# Side-chain swaps in a nanobody against a bacterial DUF1311 protein

The surface this nanobody covers on its target, a bacterial DUF1311 domain-containing protein, is part loop and part helix. One loop, carrying proline, glutamine and asparagine, leads into a helix, and a second loop and helical stretch from later in the sequence complete the site. All the structures and binding outcomes here are computed, and none has been measured.

Target sequence: MRKLLFLLLLFPIFSVRAAEPEILCPGQNTVEMRWCASKGLEESRRALKEQLPQEILEKWEQVTKDVCSVAHAPYREGTIYPQMVVGCDDRLNRVLLEEFRRLGS

Starting nanobody: EVQLVESGGGLVQPGGSLTLSCAASGFTVSSHEMAWYRQAPGKKRELVAGIDTDGNTYYMDSVKGRFTISRDNAKNSVYLQMNSLRAEDTAVYYCATYRMGSGGWYYGDNFDLWGQGTLVTVSS

A model of the two together, with the target as the first chain:
């Protein structure tokens, strides 16, 4: 009984803090670069959600995923491939967002 | 005065080997991701290999198992060992890195410091 109480008391003391890595994007290693690419994509997707109906956004994302997979086919077996595809998706989103800005905010 | 200088290119027969060198000045190679790119006439520049600050390496599929990227911190240099060379490996090879604090990273054009390149010709 005393050992279980000590284990329970230790859990609250080690509560996980919500912390984002202190990374200067674009990052210096593969892990940091993947994190930076995913954060960029999260931001551009959030912005597209404000501009597009959900059904259209889903079609856009399926097409960009396919296009980006084709464009980066030479790297498909490599450890760099995931961030290449995520970065490609994000760049295409930002090109589309630029078009919306030109049409008048 | 930050620069990258490639060397070691030349003419080689198919199946041969060559070692490219990239000497850096004005910064420490171990503090940066370093990469080798190549560009053949009429083709887009393509990533060949890279090495991150932790020493993790990555390669394009067609060179994996034939090429090896490495780093020598004492010489402040990065190398590309190229084995089993093929005619398709004929290109100008560039060493590249990016400056710390650049905004937004996306694979492709995110490297902003380049050497002048070294020519590799595989005659066949």
């Amino acid at each position: 009984m005393r050992k279980l109480l000590f284990l329970l008391l230790l859990f609250p003391i080690f509560s996980v803090r919500a912390a984002e890595p202190e990374i200067l994007c674009p990052g210096q290693n593969t892990v940091e670069m993947r994190w930076c690419a995913s954060k960029g994509l999260e931001e551009s997707r959030r912005a597209l959600k404000e501009q597009l109906p959900q059904e259209i956004l889903e079609k856009w994302e399926q097409v960009t995923k396919d296009v980006c997979s084709v464009a980066h086919a030479p790297y498909r077996e490599g450890t760099i491939y995931p961030q290449m595809v995520v970065g490609c998706d994000d760049r295409l989103n930002r090109v589309l967002l630029e078009e919306f800005r030109r049409l008048g905010s | 005065e930050v620069q990258l200088v490639e060397s070691g290119g030349g003419l080689v027969q198919p199946g041969g080997s060559l070692t490219l060198s990239c000497a850096a000045s004005g910064f420490t190679v171990s503090s940066h991701e370093m990469a080798w790119y190549r560009q053949a006439p009429g083709k887009k520049r393509e990533l060949v290999a890279g090495i991150d600050t932790d020493g993790n390496t990555y390669y394009m599929d067609s060179v994996k198992g034939r090429f090896t990227i490495s780093r020598d911190n004492a010489k402040n240099s990065v190398y590309l060992q190229m084995n089993s060379l093929r005619a398709e490996d004929t290109a100008v090879y560039y060493c590249a890195t990016y400056r710390m604090g650049s905004g937004g990273w996306y694979y492709g054009d995110n490297f902003d410091l380049w050497g002048q390149g070294t020519l590799v010709t595989v005659s066949s």

Residues are numbered sequentially along each chain, with no antibody numbering scheme. In the starting model, the binder's CDR2 lies against target Q28 to T30, its framework meets the loop around target Y75, and its CDR3 reaches from target P26 to R91. Each trial is made from the best design so far, which at first is the starting nanobody.

## Trial 1: Y107V

Binder Y107, in CDR3, rests against target I80 and M84. The Y107V complex is predicted to hold together about as tightly as the starting one, so the swap is not kept. Valine still reaches I80 and trades M84 for target M33, which suggests that a smaller nonpolar side chain can serve this greasy patch.

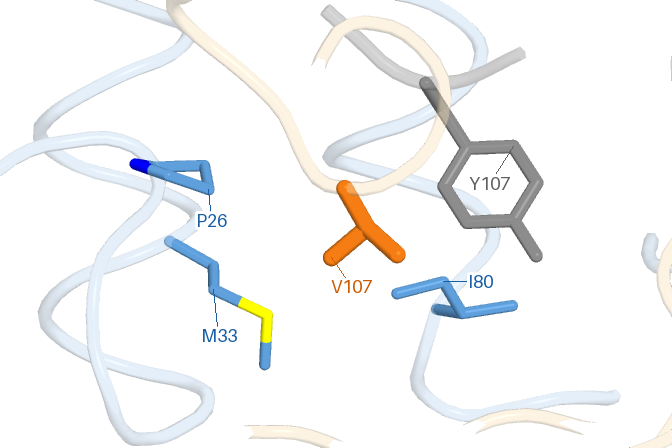
Y107V near target P26, M33 and I80, with the old binder laid onto the new pose, the old side chain gray, the new one orange and target residues blue. Throughout, dashed lines are the polar contacts of just the one model drawn; the text counts only contacts that most of the models share.

## Trial 2: Y59I

Binder Y59, in CDR2, only grazes target G78. By the model's reckoning, Y59I is a far weaker binder than the best design so far. The variant has no reliable pose, and so faint a contact does not explain the loss. The tyrosine may support the nanobody's own structure around CDR2.

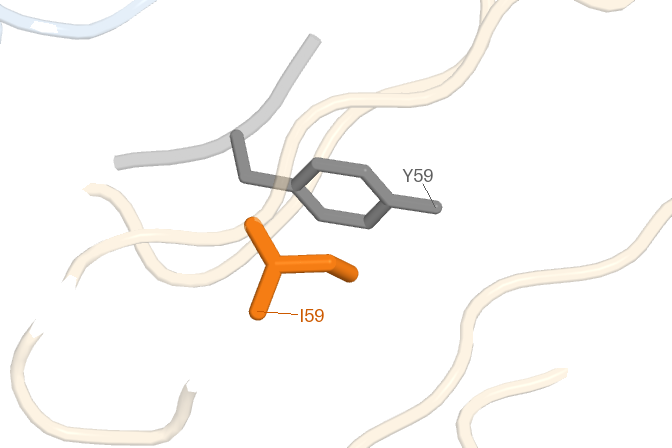
The Y59I swap, with no target residue near enough to be drawn.

## Trial 3: D54K

Binder D54, also in CDR2, hydrogen bonds to target N29. Under D54K, the interface is expected to become weaker. The model cannot place this variant with confidence, but a long, positive lysine is probably a poor substitute for a short hydrogen bond acceptor beside the N29 amide.

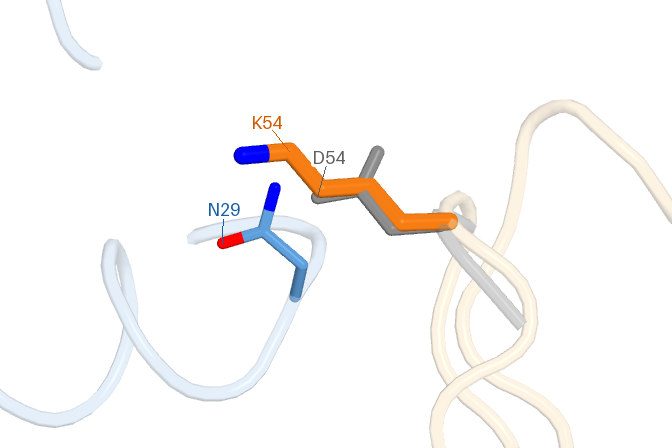
D54K laid onto the earlier design's pose, beside target N29.

## Trial 4: S102Y

Binder S102, in CDR3, brushes target C25 and P26. Relative to the best design so far, S102Y is predicted to bind worse. No dependable pose shows why, though a bulky ring may be hard to accommodate where the two loops approach each other.

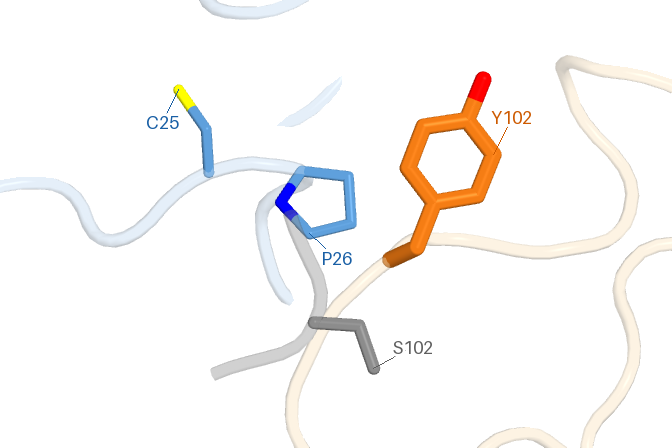
S102Y with target C25 and P26.

## Trial 5: Y58I

Binder Y58, in CDR2, leans on target I80. With Y58I, computed target binding is diminished, and the new contacts are uncertain. Isoleucine is hydrophobic too, so the position seems to need something more particular to tyrosine, such as its reach or flat ring.

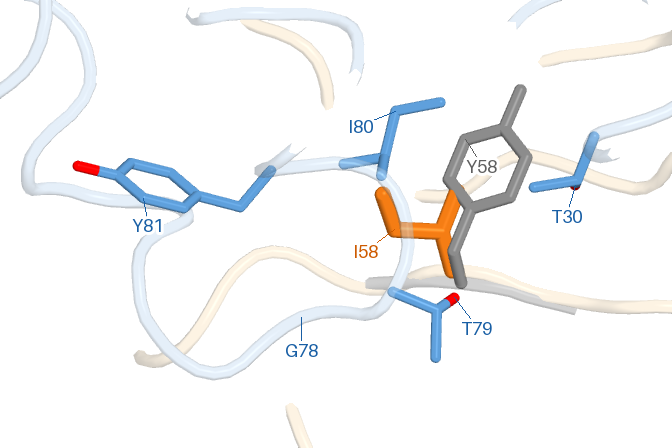
Y58I laid onto the earlier design's pose, near target T30 and G78 to Y81.

## Trial 6: Y107K

This swap puts lysine in place of binder Y107, the ring against target I80 and M84. The model's verdict on Y107K is reduced binding, with no trustworthy pose. Since valine is tolerated here, the likely trouble is bringing a charge onto a nonpolar patch.

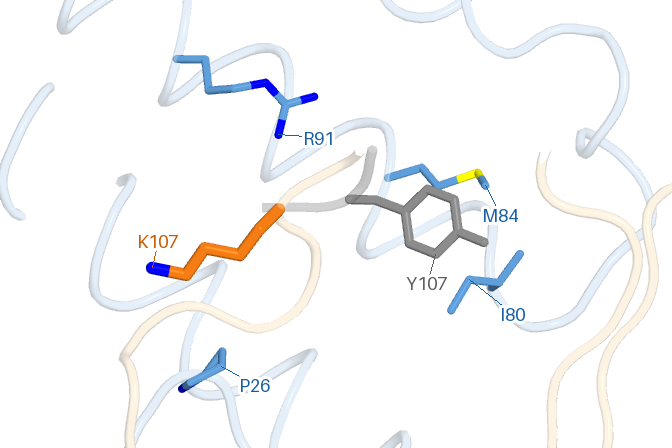
Y107K laid onto the earlier design's pose, among target P26, I80, M84 and R91.

## Trial 7: Y58M

Methionine now replaces binder Y58 next to target I80. The Y58M complex is predicted to hold together far less tightly than that of the best design so far, and its geometry is unresolved. Neither a branched nor a flexible hydrophobic side chain stands in for tyrosine, which points to the rigid ring, its hydroxyl or both.

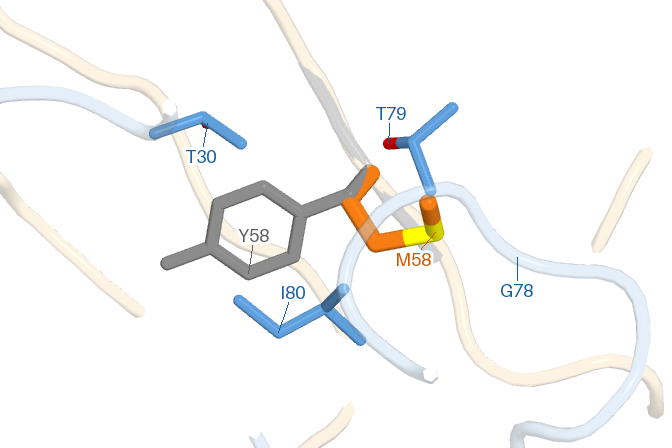
Y58M laid onto the earlier design's pose, near target T30, G78, T79 and I80.

## Trial 8: M100R and W105Y

Both CDR3 residues make only glancing contact, binder M100 with target Q28 and binder W105 with target P26, M33 and A37. As modelled, the double variant is a stronger binder than the starting nanobody, and it becomes the best design so far.

R100 now lies against target Q28, Y105 settles on target G40, and binder G103 gains a backbone-to-backbone hydrogen bond with target C25. Glycine leaves an open spot on a helix that may suit the smaller ring, while arginine may suit the polar surroundings of Q28. The swaps come together, so neither can take the credit alone.

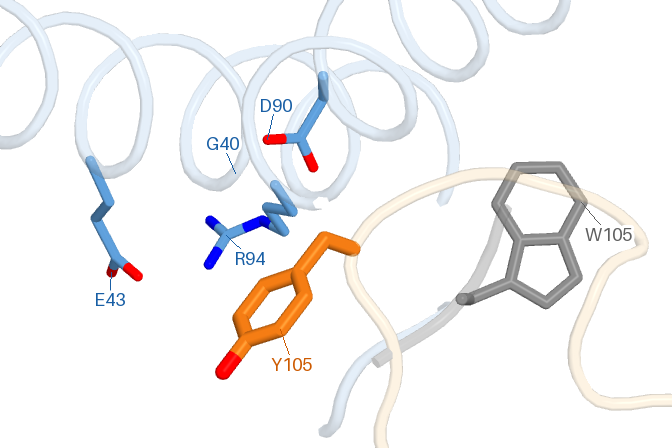
W105Y with the old binder laid onto the new pose, near target G40, E43, D90 and R94.

## Trial 9: T53E and Y59H

In CDR2, binder T53 sits against target Q28 and hydrogen bonds to its backbone, while binder Y59 skims target G78. With T53E and Y59H, the interface is predicted to weaken, and no pose is reliable. Glutamate lacks threonine's hydrogen bond donor, and histidine may not supply whatever support Y59 gives. Either swap, or both, could be responsible.

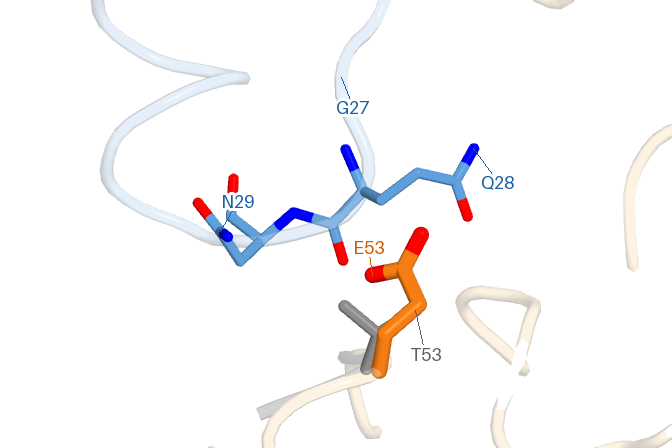
T53E laid onto the earlier design's pose, beside target G27, Q28 and N29.

## Trial 10: Y59L

Here binder Y59, with its marginal contact to target G78, is changed alone. Compared with the best design so far, Y59L is expected to bind far worse. The model finds no convincing placement, and the old contact again offers no explanation. Every variant lacking this tyrosine fares worse, consistent with a structural role inside the nanobody.

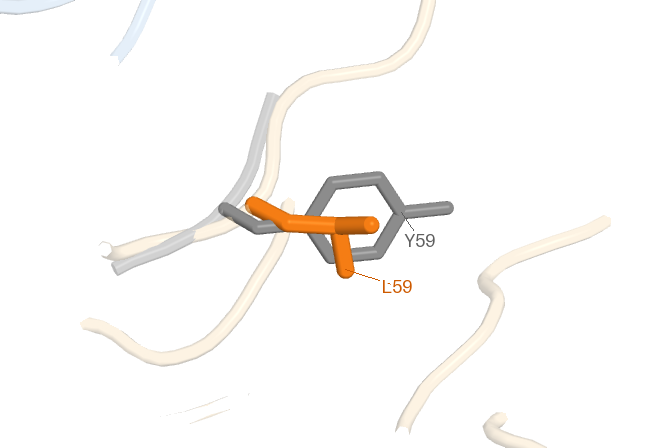
Y59L laid onto the earlier design's pose, with no target residue close enough to show.

## Trial 11: G101F

Binder G101, in CDR3, lies just within reach of target L24 and C25. In the G101F mutant, predicted binding is roughly preserved, and glycine stays. The phenylalanine spreads along target L24 to Q28, but binder Y98 loses its packing against P26 and binder R100 its packing against Q28. The gains and losses plausibly cancel.

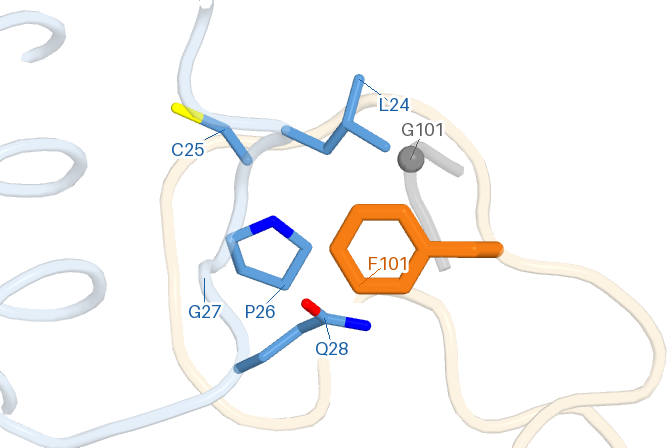
G101F alongside target L24 to Q28.

## Trial 12: Y105P and Y106I

In CDR3, binder Y105 covers target G40, while binder Y106 contacts target G87, D90 and R91 and hydrogen bonds to R91. The computed verdict on this pair is reduced binding.

P105 now meets target C36 and A37, and I106 moves to target P26. Binder Y107 leaves target M33 and I80 for A37, G87 and a hydrogen bond to D90, and binder N110 loses target P26. The loop appears to rearrange into a poorer fit, though the effects of the two swaps cannot be separated.

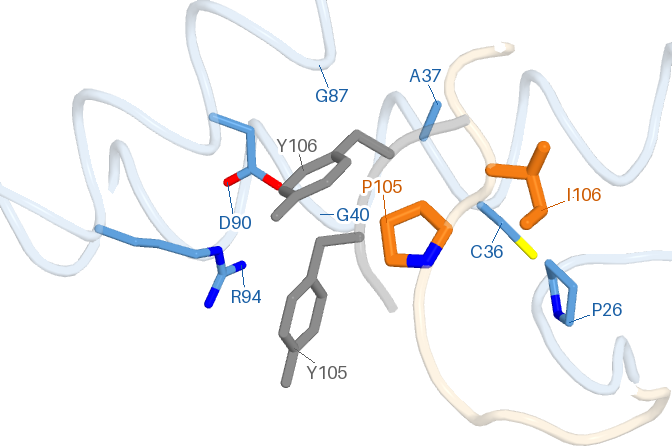
Y105P and Y106I among target P26, C36, A37, G40, G87, D90 and R94.

## Trial 13: E33L

Binder E33, in CDR1, presses against the target's M33. The E33L complex is predicted to be far tighter than that of the best design so far, so the swap is carried forward with M100R and W105Y.

Leucine contacts target M33 and Q28, and its backbone hydrogen bonds to Q28. Binder Y58 also gains contact with M33 and hydrogen bonds to target T30. Burying a carboxylate against methionine costs water interactions with little in return, so leucine probably removes that penalty and lets its neighbours seat better.

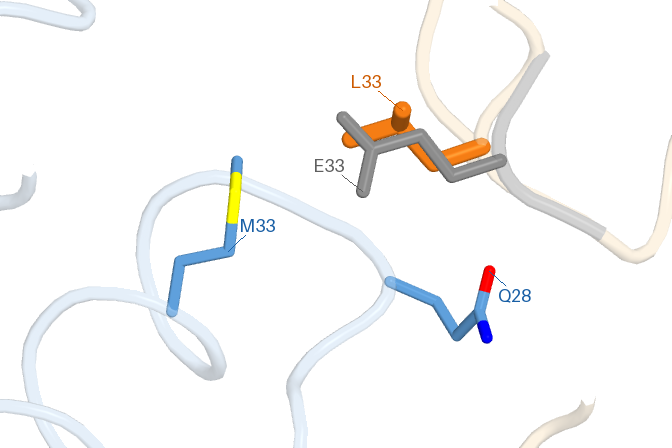
E33L with target Q28 and M33.

## Trial 14: Y98V

Binder Y98, in CDR3, lies across target P26 and Q28. Its side chain hydrogen bonds to the backbone of target G27, and its own backbone to Q28. The model rates Y98V a weaker binder than the best design so far.

Valine keeps the P26 contact and the backbone bond but gives up the G27 bond and Q28 packing. Elsewhere, binder D54 loses its hydrogen bond to target N29, and binder Y105 its packing against target E43. Tyrosine's length and hydroxyl likely help anchor this target loop.

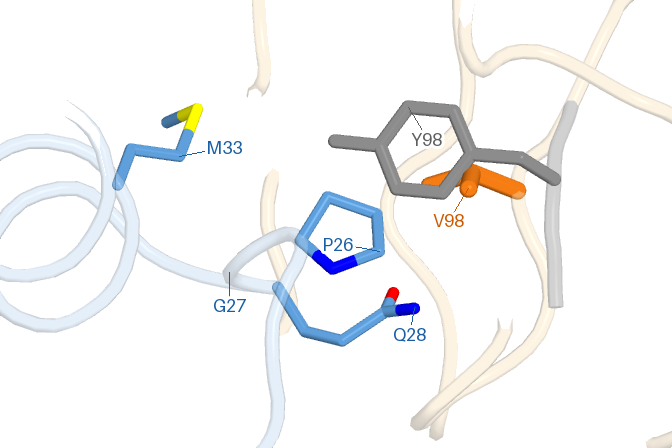
Y98V near target P26, G27, Q28 and M33.

## Trial 15: N110A

Binder N110, in CDR3, touches target P26. Under N110A, the interface is expected to become stronger, making this the best design so far. Alanine keeps the P26 contact, and binder Y106 gains one with target M84. A methyl group may suit the nonpolar proline ring better than an amide does, and may give CDR3 room to settle.

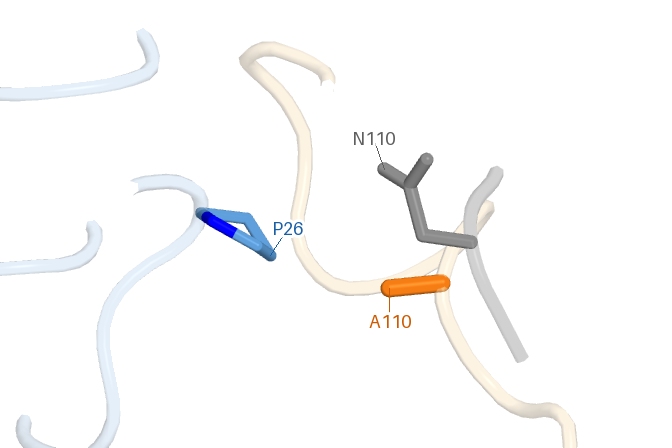
N110A beside target P26.

## Trial 16: G104K

Binder G104, in CDR3, makes only light contact with target C25 and P26. Relative to the best design so far, G104K is predicted to bind about the same, and it is not adopted. Lysine touches those residues just as lightly, while binder Y106 picks up target Q83. The new side chain probably points mostly into solvent.

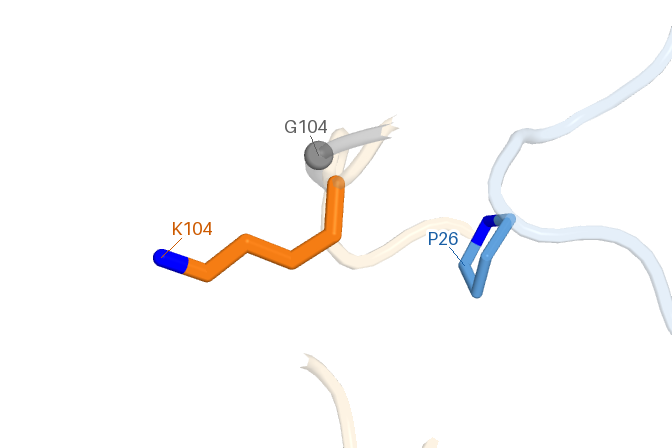
G104K near target P26.

## Trial 17: Y105F

Binder Y105 now lies along target C36, K39, G40 and E43, with a side-chain hydrogen bond to E43 and a backbone-to-backbone one to A37. The predicted verdict on Y105F is essentially unchanged binding, so tyrosine stays. Phenylalanine loses the E43 hydrogen bond, keeps the rest and adds target R94. The ring seems to matter more than its hydroxyl.

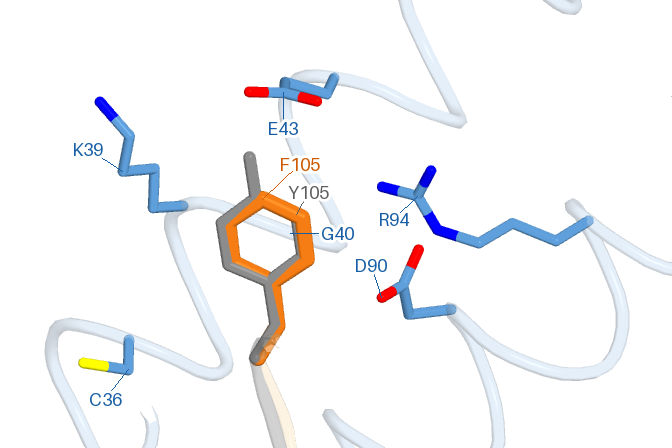
Y105F among target C36, K39, G40, E43, D90 and R94.

## The best design: E33L, M100R, W105Y and N110A

The top-ranked variant is the one from trial 15. It is predicted to bind far better than the starting nanobody, and its interface is modelled with confidence.

Final sequence: EVQLVESGGGLVQPGGSLTLSCAASGFTVSSHLMAWYRQAPGKKRELVAGIDTDGNTYYMDSVKGRFTISRDNAKNSVYLQMNSLRAEDTAVYYCATYRRGSGGYYYGDAFDLWGQGTLVTVSS

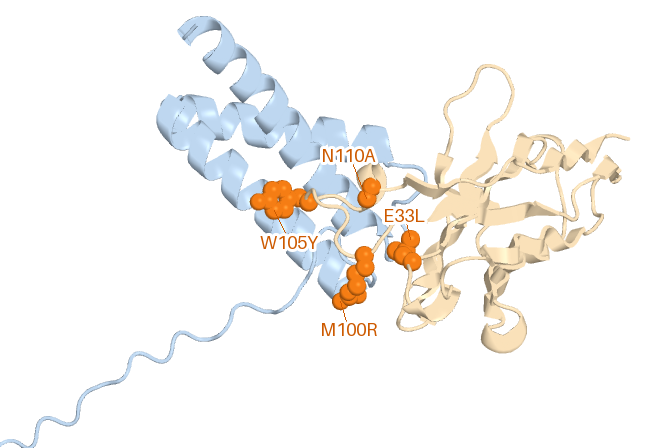
The whole final complex, with the target pale blue, the binder pale orange and the side chains that differ from the start as orange spheres.

## What this target wants from a binder

The predictions favor nonpolar side chains against target P26, M33 and I80: leucine at binder position 33, alanine at 110, and tyrosine or valine at 107. Along the helices they favor aromatic rings, with tyrosine or phenylalanine at binder 105 over target G40 and tyrosine at 106 by target M84, G87 and R91, although 106 is only changed as part of a pair.

For the target loop from G27 to T30, they favor hydrogen bond partners, supplied by binder D52, T53, D54 and Y98, with R100 resting on target Q28. Binder L47, M60 and D61 hold the loop around target Y75, and binder D109 forms a salt bridge with target R91, but no swap tests these or D52.

The computed results argue for keeping tyrosine at binder 58, 59 and 98, even though Y59 hardly meets the target. They argue against glutamate at 33, lysine at 54 or 107, a bulky ring at 102, and proline at 105 combined with isoleucine at 106. The larger side chains tried at 101 and 104 are tolerated but bring no predicted gain.